Researcher: The target is the DNA polymerase III epsilon subunit from Corynebacterium.

Target sequence: MFFGTRAKRRQLIDGALLAVDVETTGLKPGRDALVAVGWVPVNGEVIDLAGAEYHVLAGAQVGDSATIHGITDDEVAARGEAPEAVWEAFSRAIEGRQLLAHFAQMETGFLGQLSAQVRGKRWALHDSEVIDTMTMERRHMERMGTYPRGEDLRLPRVRQRYGLPRYTNHGALTDAIACAELYLALVSE

Starting minibinder: MSKEIILKILVNQLASINGNEEFIKLLVSQYKQVLGKPKRGFFDYDTDEEFLEKVKEYVEKNI

Predicted complex (target, then binder):
Amino acid sequence: MFFGTRAKRRQLIDGALLAVDVETTGLKPGRDALVAVGWVPVNGEVIDLAGAEYHVLAGAQVGDSATIHGITDDEVAARGEAPEAVWEAFSRAIEGRQLLAHFAQMETGFLGQLSAQVRGKRWALHDSEVIDTMTMERRHMERMGTYPRGEDLRLPRVRQRYGLPRYTNHGALTDAIACAELYLALVSE
Amino acid sequence: MSKEIILKILVNQLASINGNEEFIKLLVSQYKQVLGKPKRGFFDYDTDEEFLEKVKEYVEKNI
């Protein structure tokens, strides 16, 4: 299939971002499942915790991935939300905002697949509407003469290099907040 | 990165907590890592909410 059509640019609110993180059963949208998504709005230099949301997808079979993200099949059964409801919540939250994520192709990939499932049309963002903190840090390290490996670019490792405190919880919402904090640290330099 | 810049990033989250206990615990844990607890009661507090307010006051006066 040839992908010659790009998403049109949206009207954006100046300084408005949505920090997003996903939990999945693997790395490939369409093959692997979205298990959970968390997000938090960022307005200028302010992380808006009142707008933070965490959603678990109904029907996901987490299997062995639970050892990584801690979400069990029982939790999915108890807390899972319909894909339509999760997509609607995300669609409202991202309105007018750039996407902020650490390794953003995971977020755009799995949320694009969720959109295709729910509404028959894959959601996508123009490149200018995506801010990827892994890319920001990789470029910084390369400018300083360092060619980082993937482990050097993991969110906790990057946060440690900037002196940010460590989170002990690794859920999607905590990681979205952690990404937002890293972004603010990166742009303050 | 300077401790003051880190504290400013974290303090900017306080206005939106709305008394959410999970976020209060999260931020208290983060501030304790950055500030440490000085000997002889530099930050005396009875509750996590009081601690967060004292940190906010410190940041506003010094950063």

Modeller: Every structure and outcome here is a computed prediction, and no binding has been measured.

Researcher: What does Gln33 to Tyr do, in the binder's second helix?

Modeller: Predicted affinity falls. Gln33 rests against the target's Pro165 and hydrogen bonds to the backbone of its Arg166. The tyrosine variant has no reliable placement, so I can only infer that a rigid ring suits this loop less well than a flexible amide. The starting design remains the incumbent, our best so far.

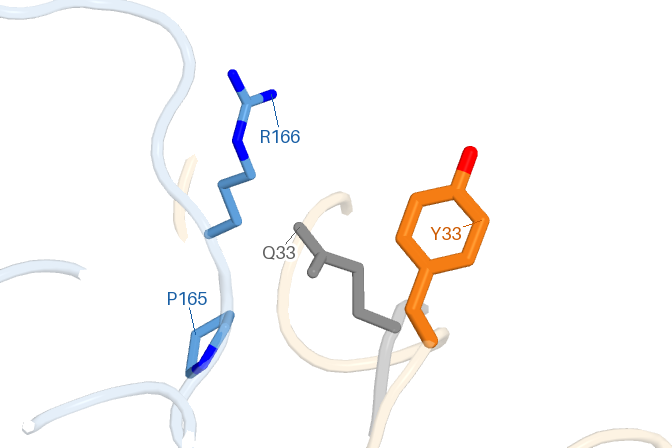
Gln33 to Tyr beside the target's Pro165 and Arg166, with the old side chain gray, the new one orange and target residues blue. Throughout, dashed lines are the polar contacts of just the one model drawn; the text counts only contacts that most of the models share.

Researcher: And Gln13 to Phe, in the first helix?

Modeller: The predicted effect is negative. Gln13 lies against the target's Ile47 and Leu49 while hydrogen bonding to its Glu181. The variant's binding mode is uncertain, but phenylalanine cannot make that bond and might leave the carboxylate short of a partner.

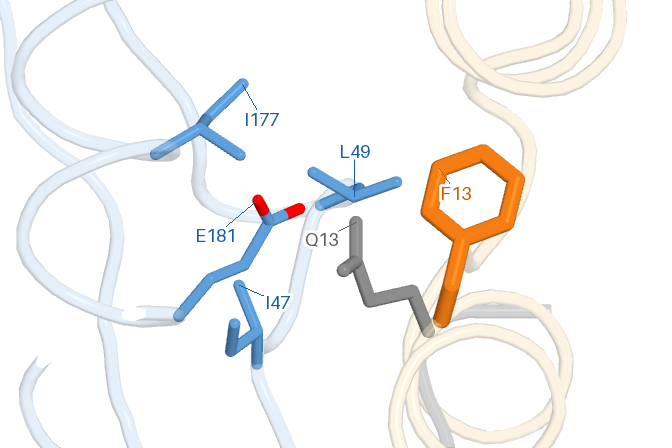
Gln13 to Phe, overlaid on the earlier pose, with the target's Ile47, Leu49, Ile177 and Glu181.

Researcher: What about Val34 to Trp?

Modeller: Predicted affinity falls sharply. Binder Val34, in the second helix, offers a compact nonpolar surface to the target's Pro165. With tryptophan, the prediction cannot settle on a complex. The indole may simply be too large for the space.

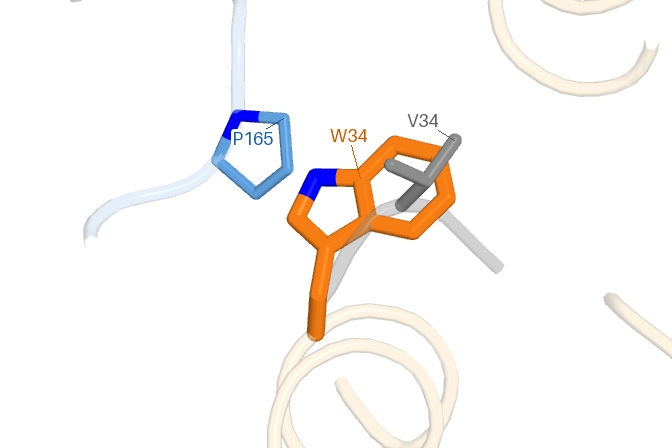
Val34 to Trp, overlaid on the earlier pose, with the target's Pro165.

Researcher: How does Gln30 to Phe fare?

Modeller: It lowers predicted affinity. From the second helix, binder Gln30 contacts the target's Pro165 and Tyr167 and hydrogen bonds to the Arg166 backbone. The variant yields no trustworthy pose. A slim, polar side chain seems to fit here better than a ring.

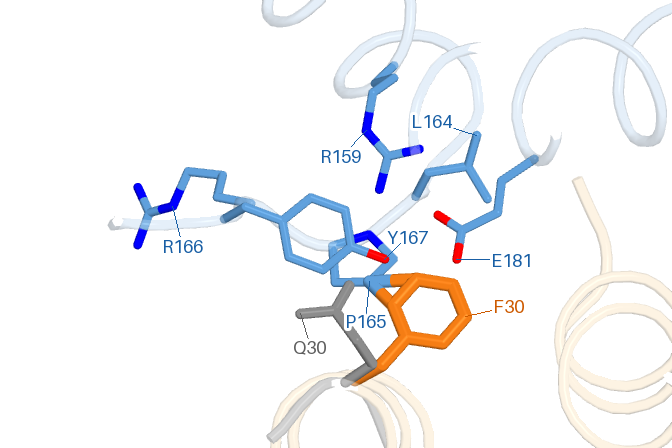
Gln30 to Phe amid the target's Arg159, Leu164, Pro165, Arg166, Tyr167 and Glu181.

Researcher: Suppose we combine Met1 to Leu, Asn12 to Asp and Phe23 to Tyr.

Modeller: The predicted effect is strongly negative. In the incumbent, Met1 touches the target's Tyr162, Ala185 and Glu189. Binder Asn12 meets target Val46 and hydrogen bonds to the Glu45 backbone, while binder Phe23 sits against target Leu49, Ala52 and Leu173. Aspartate would lose the amide donor and bring negative charge near Glu45, but with no dependable pose and the mutations bundled, I cannot assign blame.

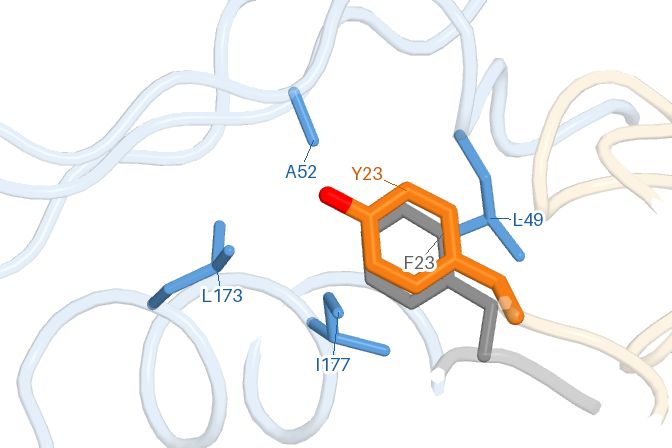
Phe23 to Tyr, overlaid on the earlier pose, with the target's Leu49, Ala52, Leu173 and Ile177.

Researcher: What happens with Ile9 to Gln, Leu10 to Val and Gln33 to Met?

Modeller: Predicted affinity falls a long way. On the binder's first helix, Ile9 covers the target's Glu181, Leu184 and Ala185, and Leu10 just grazes its Pro165 and Glu181. The mutations put a polar group on a largely nonpolar patch, shorten its neighbour and remove the amide with which Gln33 bonds to the target's Arg166 backbone. Any of these could matter, and the new arrangement is unresolved.

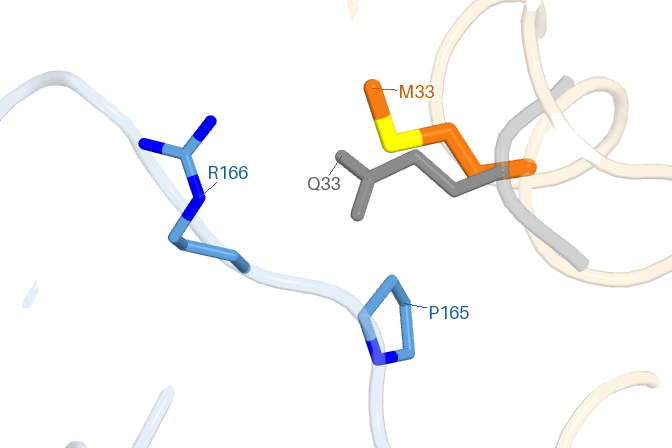
Gln33 to Met, overlaid on the earlier pose, with the target's Pro165 and Arg166.

Researcher: And Leu10 to His by itself?

Modeller: There is a large fall in predicted affinity, and no convincing complex. Leucine's marginal contact with the target's Pro165 and Glu181 hardly explains that. Perhaps it supports the binder's own core, where a polar imidazole would be awkward.

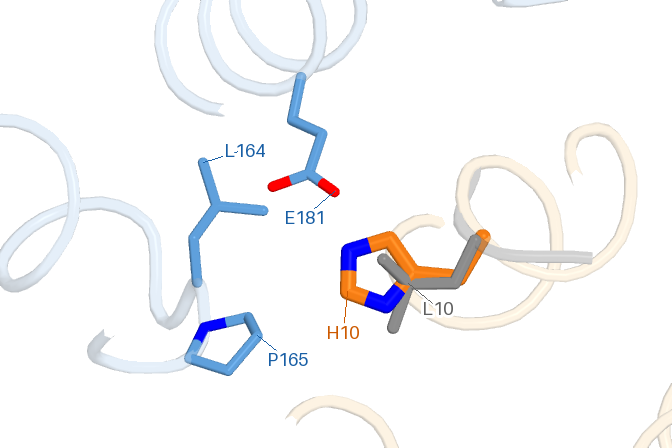
Leu10 to His near the target's Leu164, Pro165 and Glu181.

Researcher: What does Ile9 to Leu do?

Modeller: Predicted affinity falls, so the starting design is still the incumbent. Isoleucine fits against the target's Glu181, Leu184 and Ala185, whereas the leucine variant cannot be placed with confidence. These side chains have the same size but branch at different carbons, which suggests that shape matters here as well as hydrophobicity.

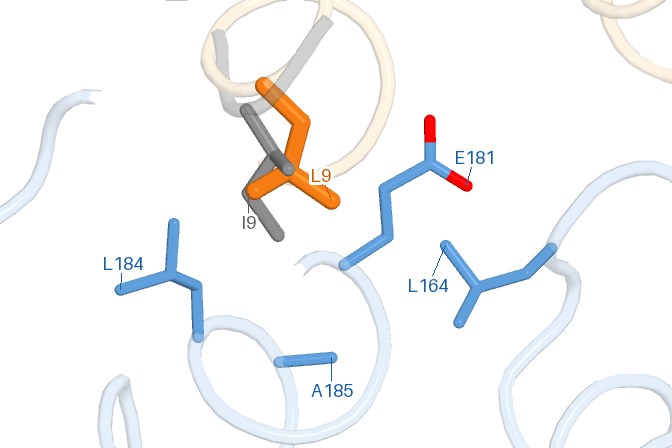
Ile9 to Leu with the target's Leu164, Glu181, Leu184 and Ala185.

Researcher: How about Glu21 to Pro?

Modeller: Predicted affinity rises sharply, and this becomes the incumbent. Neither residue makes a lasting contact with the target. Elsewhere, binder Asn12 loses its packing with target Val46, and binder Gln30 its hydrogen bond to the Arg166 backbone, so contacts do not explain the gain. Position 21 is near the start of the second helix, where proline's restricted backbone may help fix the fold.

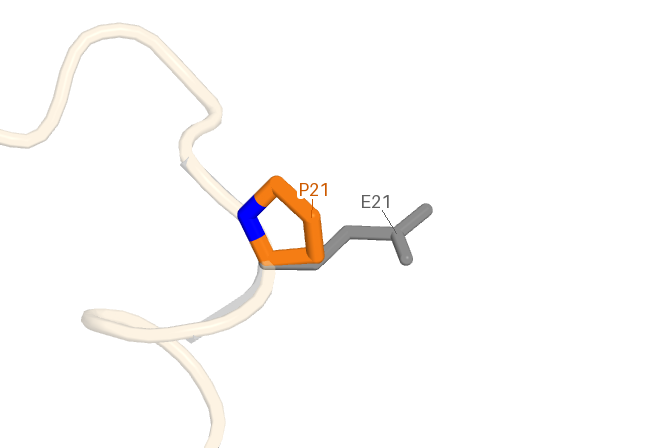
Glu21 to Pro, with no target residue close enough to draw.

Researcher: On that background, what about Phe23 to Lys?

Modeller: The predicted effect is large and negative. Phe23, also in the second helix, lies on the nonpolar patch formed by the target's Leu49, Ala52 and Leu173. The lysine variant finds no clear docking position. Plausibly, a charged, flexible chain is a poor substitute for a broad ring on such a surface.

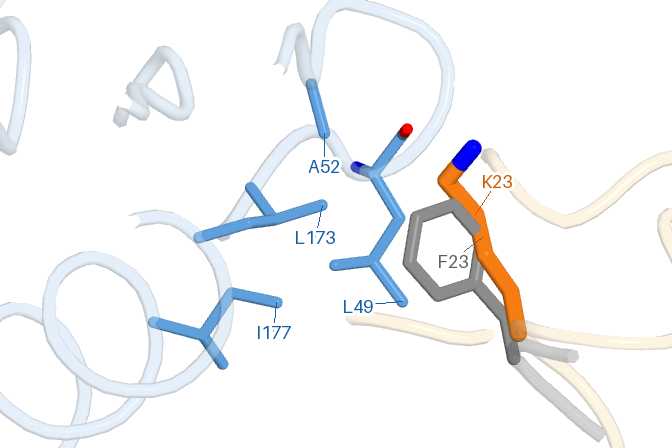
Phe23 to Lys with the target's Leu49, Ala52, Leu173 and Ile177.

Researcher: What do Phe42 to Lys, Asp44 to Lys and Lys61 to Glu do together?

Modeller: Predicted affinity rises, and the new incumbent carries them all alongside Pro21. They sit in the binder's third helix, the following loop and the fourth helix, with no steady target contact before or after. Binder Asn12 even loses its bond to the target's Glu45 backbone. Altered charge or surface character may help, but I cannot credit any single mutation.

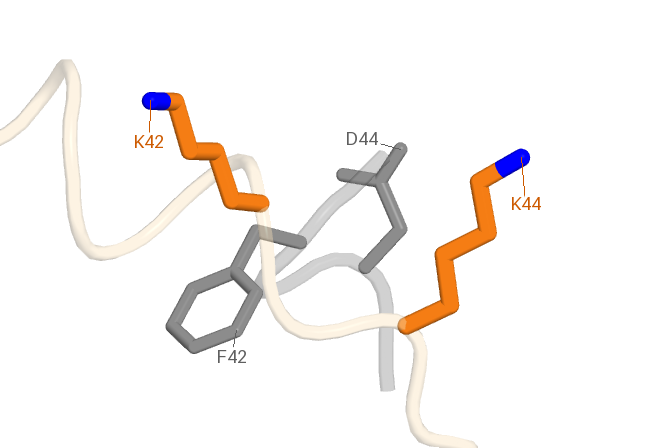
Phe42 to Lys and Asp44 to Lys, with no target residue within drawing range.

Researcher: What does Gln30 to Phe do in this incumbent?

Modeller: Predicted affinity falls steeply. Phenylalanine contacts the target's Pro165 and Tyr167 just as glutamine does, and binder Asn12 regains its Glu45 bond. The incumbent's Gln30 already lacks the Arg166 hydrogen bond, so losing that cannot be the cause. The contacts leave this unexplained, though a bulky nonpolar ring may be unwelcome near the target's Arg159 and Glu181.

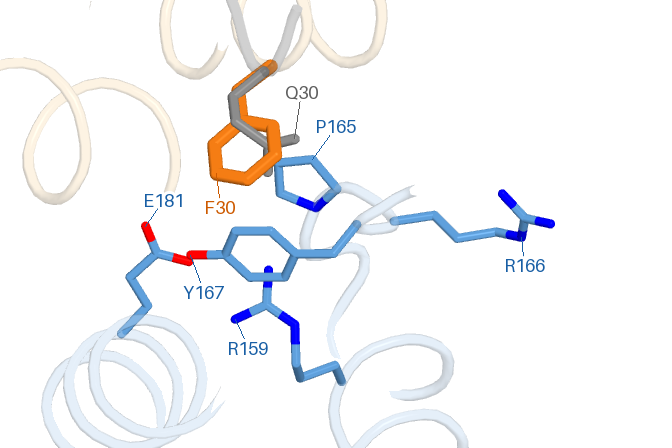
Gln30 to Phe with the target's Arg159, Pro165, Arg166, Tyr167 and Glu181.

Researcher: And Ile9 to Leu, Gln13 to Ala and Gln30 to Phe as a set?

Modeller: The predicted effect is heavily negative, with no credible pose. Alanine is too short to replace Gln13 against the target's Ile47 and Leu49, and cannot bond to Glu181. However, the other mutations each lower predicted affinity alone, so alanine's share is unknown.

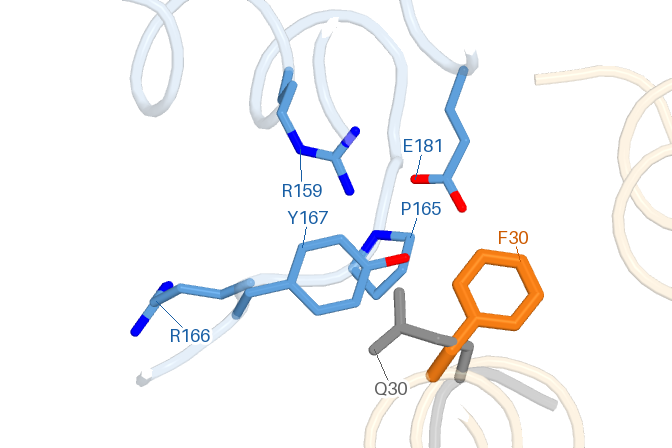
Gln30 to Phe, from the combined variant, with the target's Arg159, Pro165, Arg166, Tyr167 and Glu181.

Researcher: What about Ile9 to Val, Asn18 to Phe and Gln30 to Phe?

Modeller: Predicted affinity falls markedly, and the binder's placement is uncertain. Valine trims the side chain facing the target's Leu184 and Ala185. Binder Asn18, in a loop, only brushes target Ala50, so a ring there has no obvious partner. Phe30 could account for the loss alone, which leaves the others unjudged.

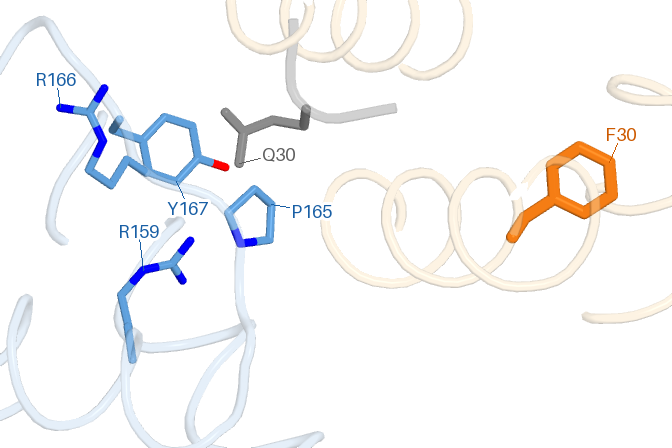
Gln30 to Phe, overlaid on the earlier pose, with the target's Arg159, Pro165, Arg166 and Tyr167.

Researcher: How does Arg40 to Tyr turn out?

Modeller: The predicted effect is positive, so Tyr40 joins the incumbent. This third-helix position stays off the interface with either side chain. Binder Leu10 gains packing with target Pro165, and Asn12 recovers its bond to the Glu45 backbone, while binder Ile6 and Ile9 lose contact with target Leu164 and Glu181 respectively. That mixed exchange hints at a small repositioning without clearly explaining the gain.

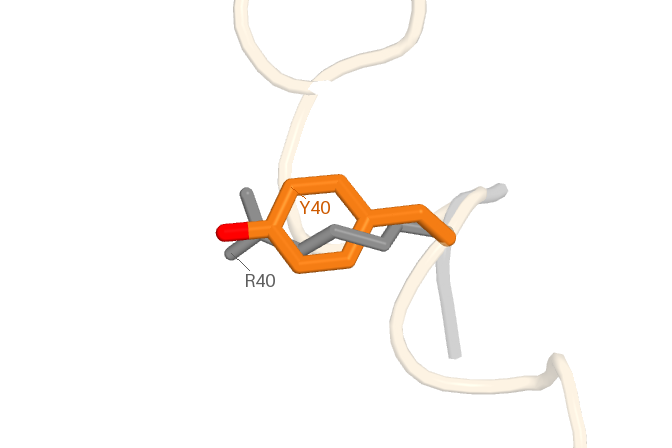
Arg40 to Tyr, with no target residue near enough to show.

Researcher: And Tyr31 to Phe?

Modeller: Predicted affinity rises, and this mutation is carried forward too. Neither ring, on the second helix, keeps a contact with the target. Binder Ile6 returns to target Leu164 and Ile9 to Glu181, while Leu10 lets go of the target's Pro165 and Glu181, and Asn12 of its Glu45 bond. Removing the hydroxyl might improve packing within the binder, an indirect effect.

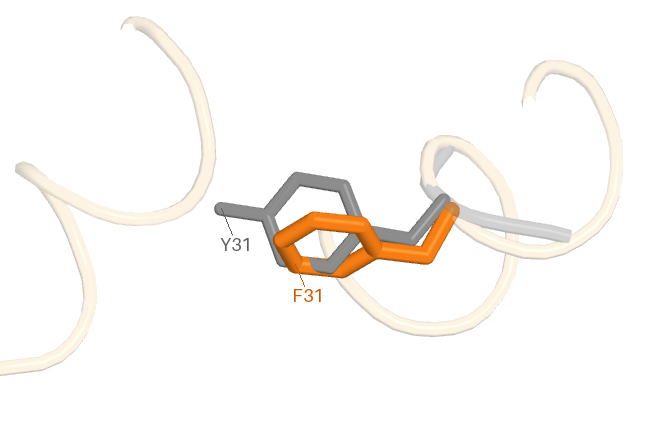
Tyr31 to Phe, with no target residue close enough to appear.

Researcher: What does Phe23 to Tyr do alone?

Modeller: Predicted affinity is essentially unchanged, and the incumbent stays. Phe23 by now touches the target's Leu49, Ala52, Leu173 and Ile177. Tyrosine keeps only Leu49, while binder Asn12 regains its Glu45 bond. Given the lysine result, an uncharged ring seems to matter more than its exact contacts. It also suggests Tyr23 need not be the culprit in the earlier combination, though the background differs.

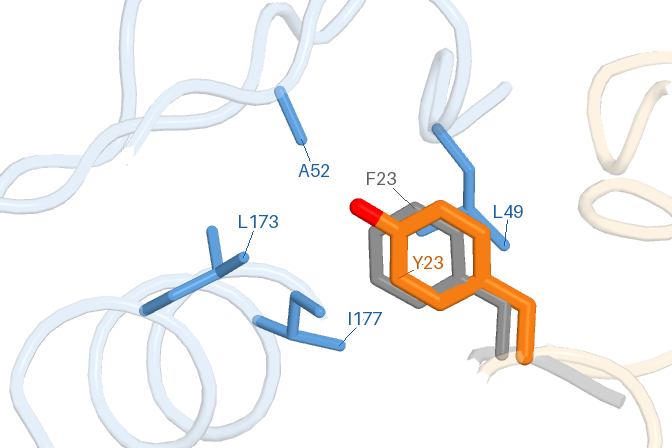
Phe23 to Tyr with the target's Leu49, Ala52, Leu173 and Ile177.

Researcher: What about Leu26 to Ala?

Modeller: The predicted effect is neutral, and the incumbent keeps leucine. From the second helix, Leu26 leans on the target's Tyr167, which alanine scarcely reaches. That contact apparently contributes little.

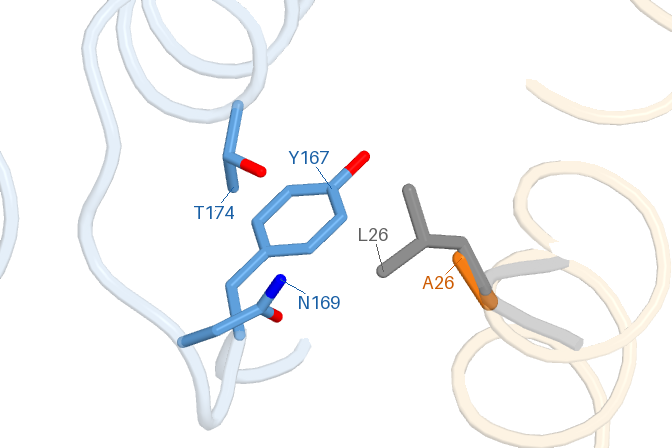
Leu26 to Ala near the target's Tyr167, Asn169 and Thr174.

Researcher: Which design is best overall?

Modeller: The one carrying Glu21 to Pro, Tyr31 to Phe, Arg40 to Tyr, Phe42 to Lys, Asp44 to Lys and Lys61 to Glu. Its predicted affinity is far above the starting design's, and its interface is modelled with confidence.

Final sequence: MSKEIILKILVNQLASINGNPEFIKLLVSQFKQVLGKPKYGKFKYDTDEEFLEKVKEYVEENI

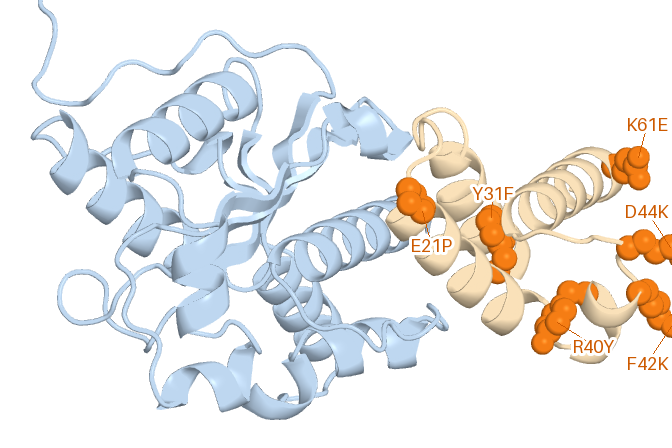
The whole final complex, with the target pale blue, the binder pale orange and side chains that differ from the start as orange spheres.

Researcher: So what does this target want from a binder?

Modeller: The predictions favor keeping the contact face of the first two helices. At binder position 9, that means isoleucine against the target's Leu184 and Ala185. At 13, it means glutamine, which combines packing on target Ile47 and Leu49 with a hydrogen bond to Glu181. Position 23 suits an uncharged aromatic ring on target Leu49. Along the target's loop from Pro165 to Tyr167, the preference is for glutamines at binder positions 30 and 33 and a compact valine at 34, while 26 tolerates alanine.

Binder Ser16 also hydrogen bonds to the backbone of target Leu49 and Ala50, and binder Ile6 lies on target Gly163 and Leu164, though neither is varied here.

The predictions argue against the aromatic replacements tried at 13, 30, 33 and 34, leucine at 9, histidine at 10 and lysine at 23. Every predicted gain comes from positions without steady target contact, so they favor preserving this interface and refining the scaffold behind it.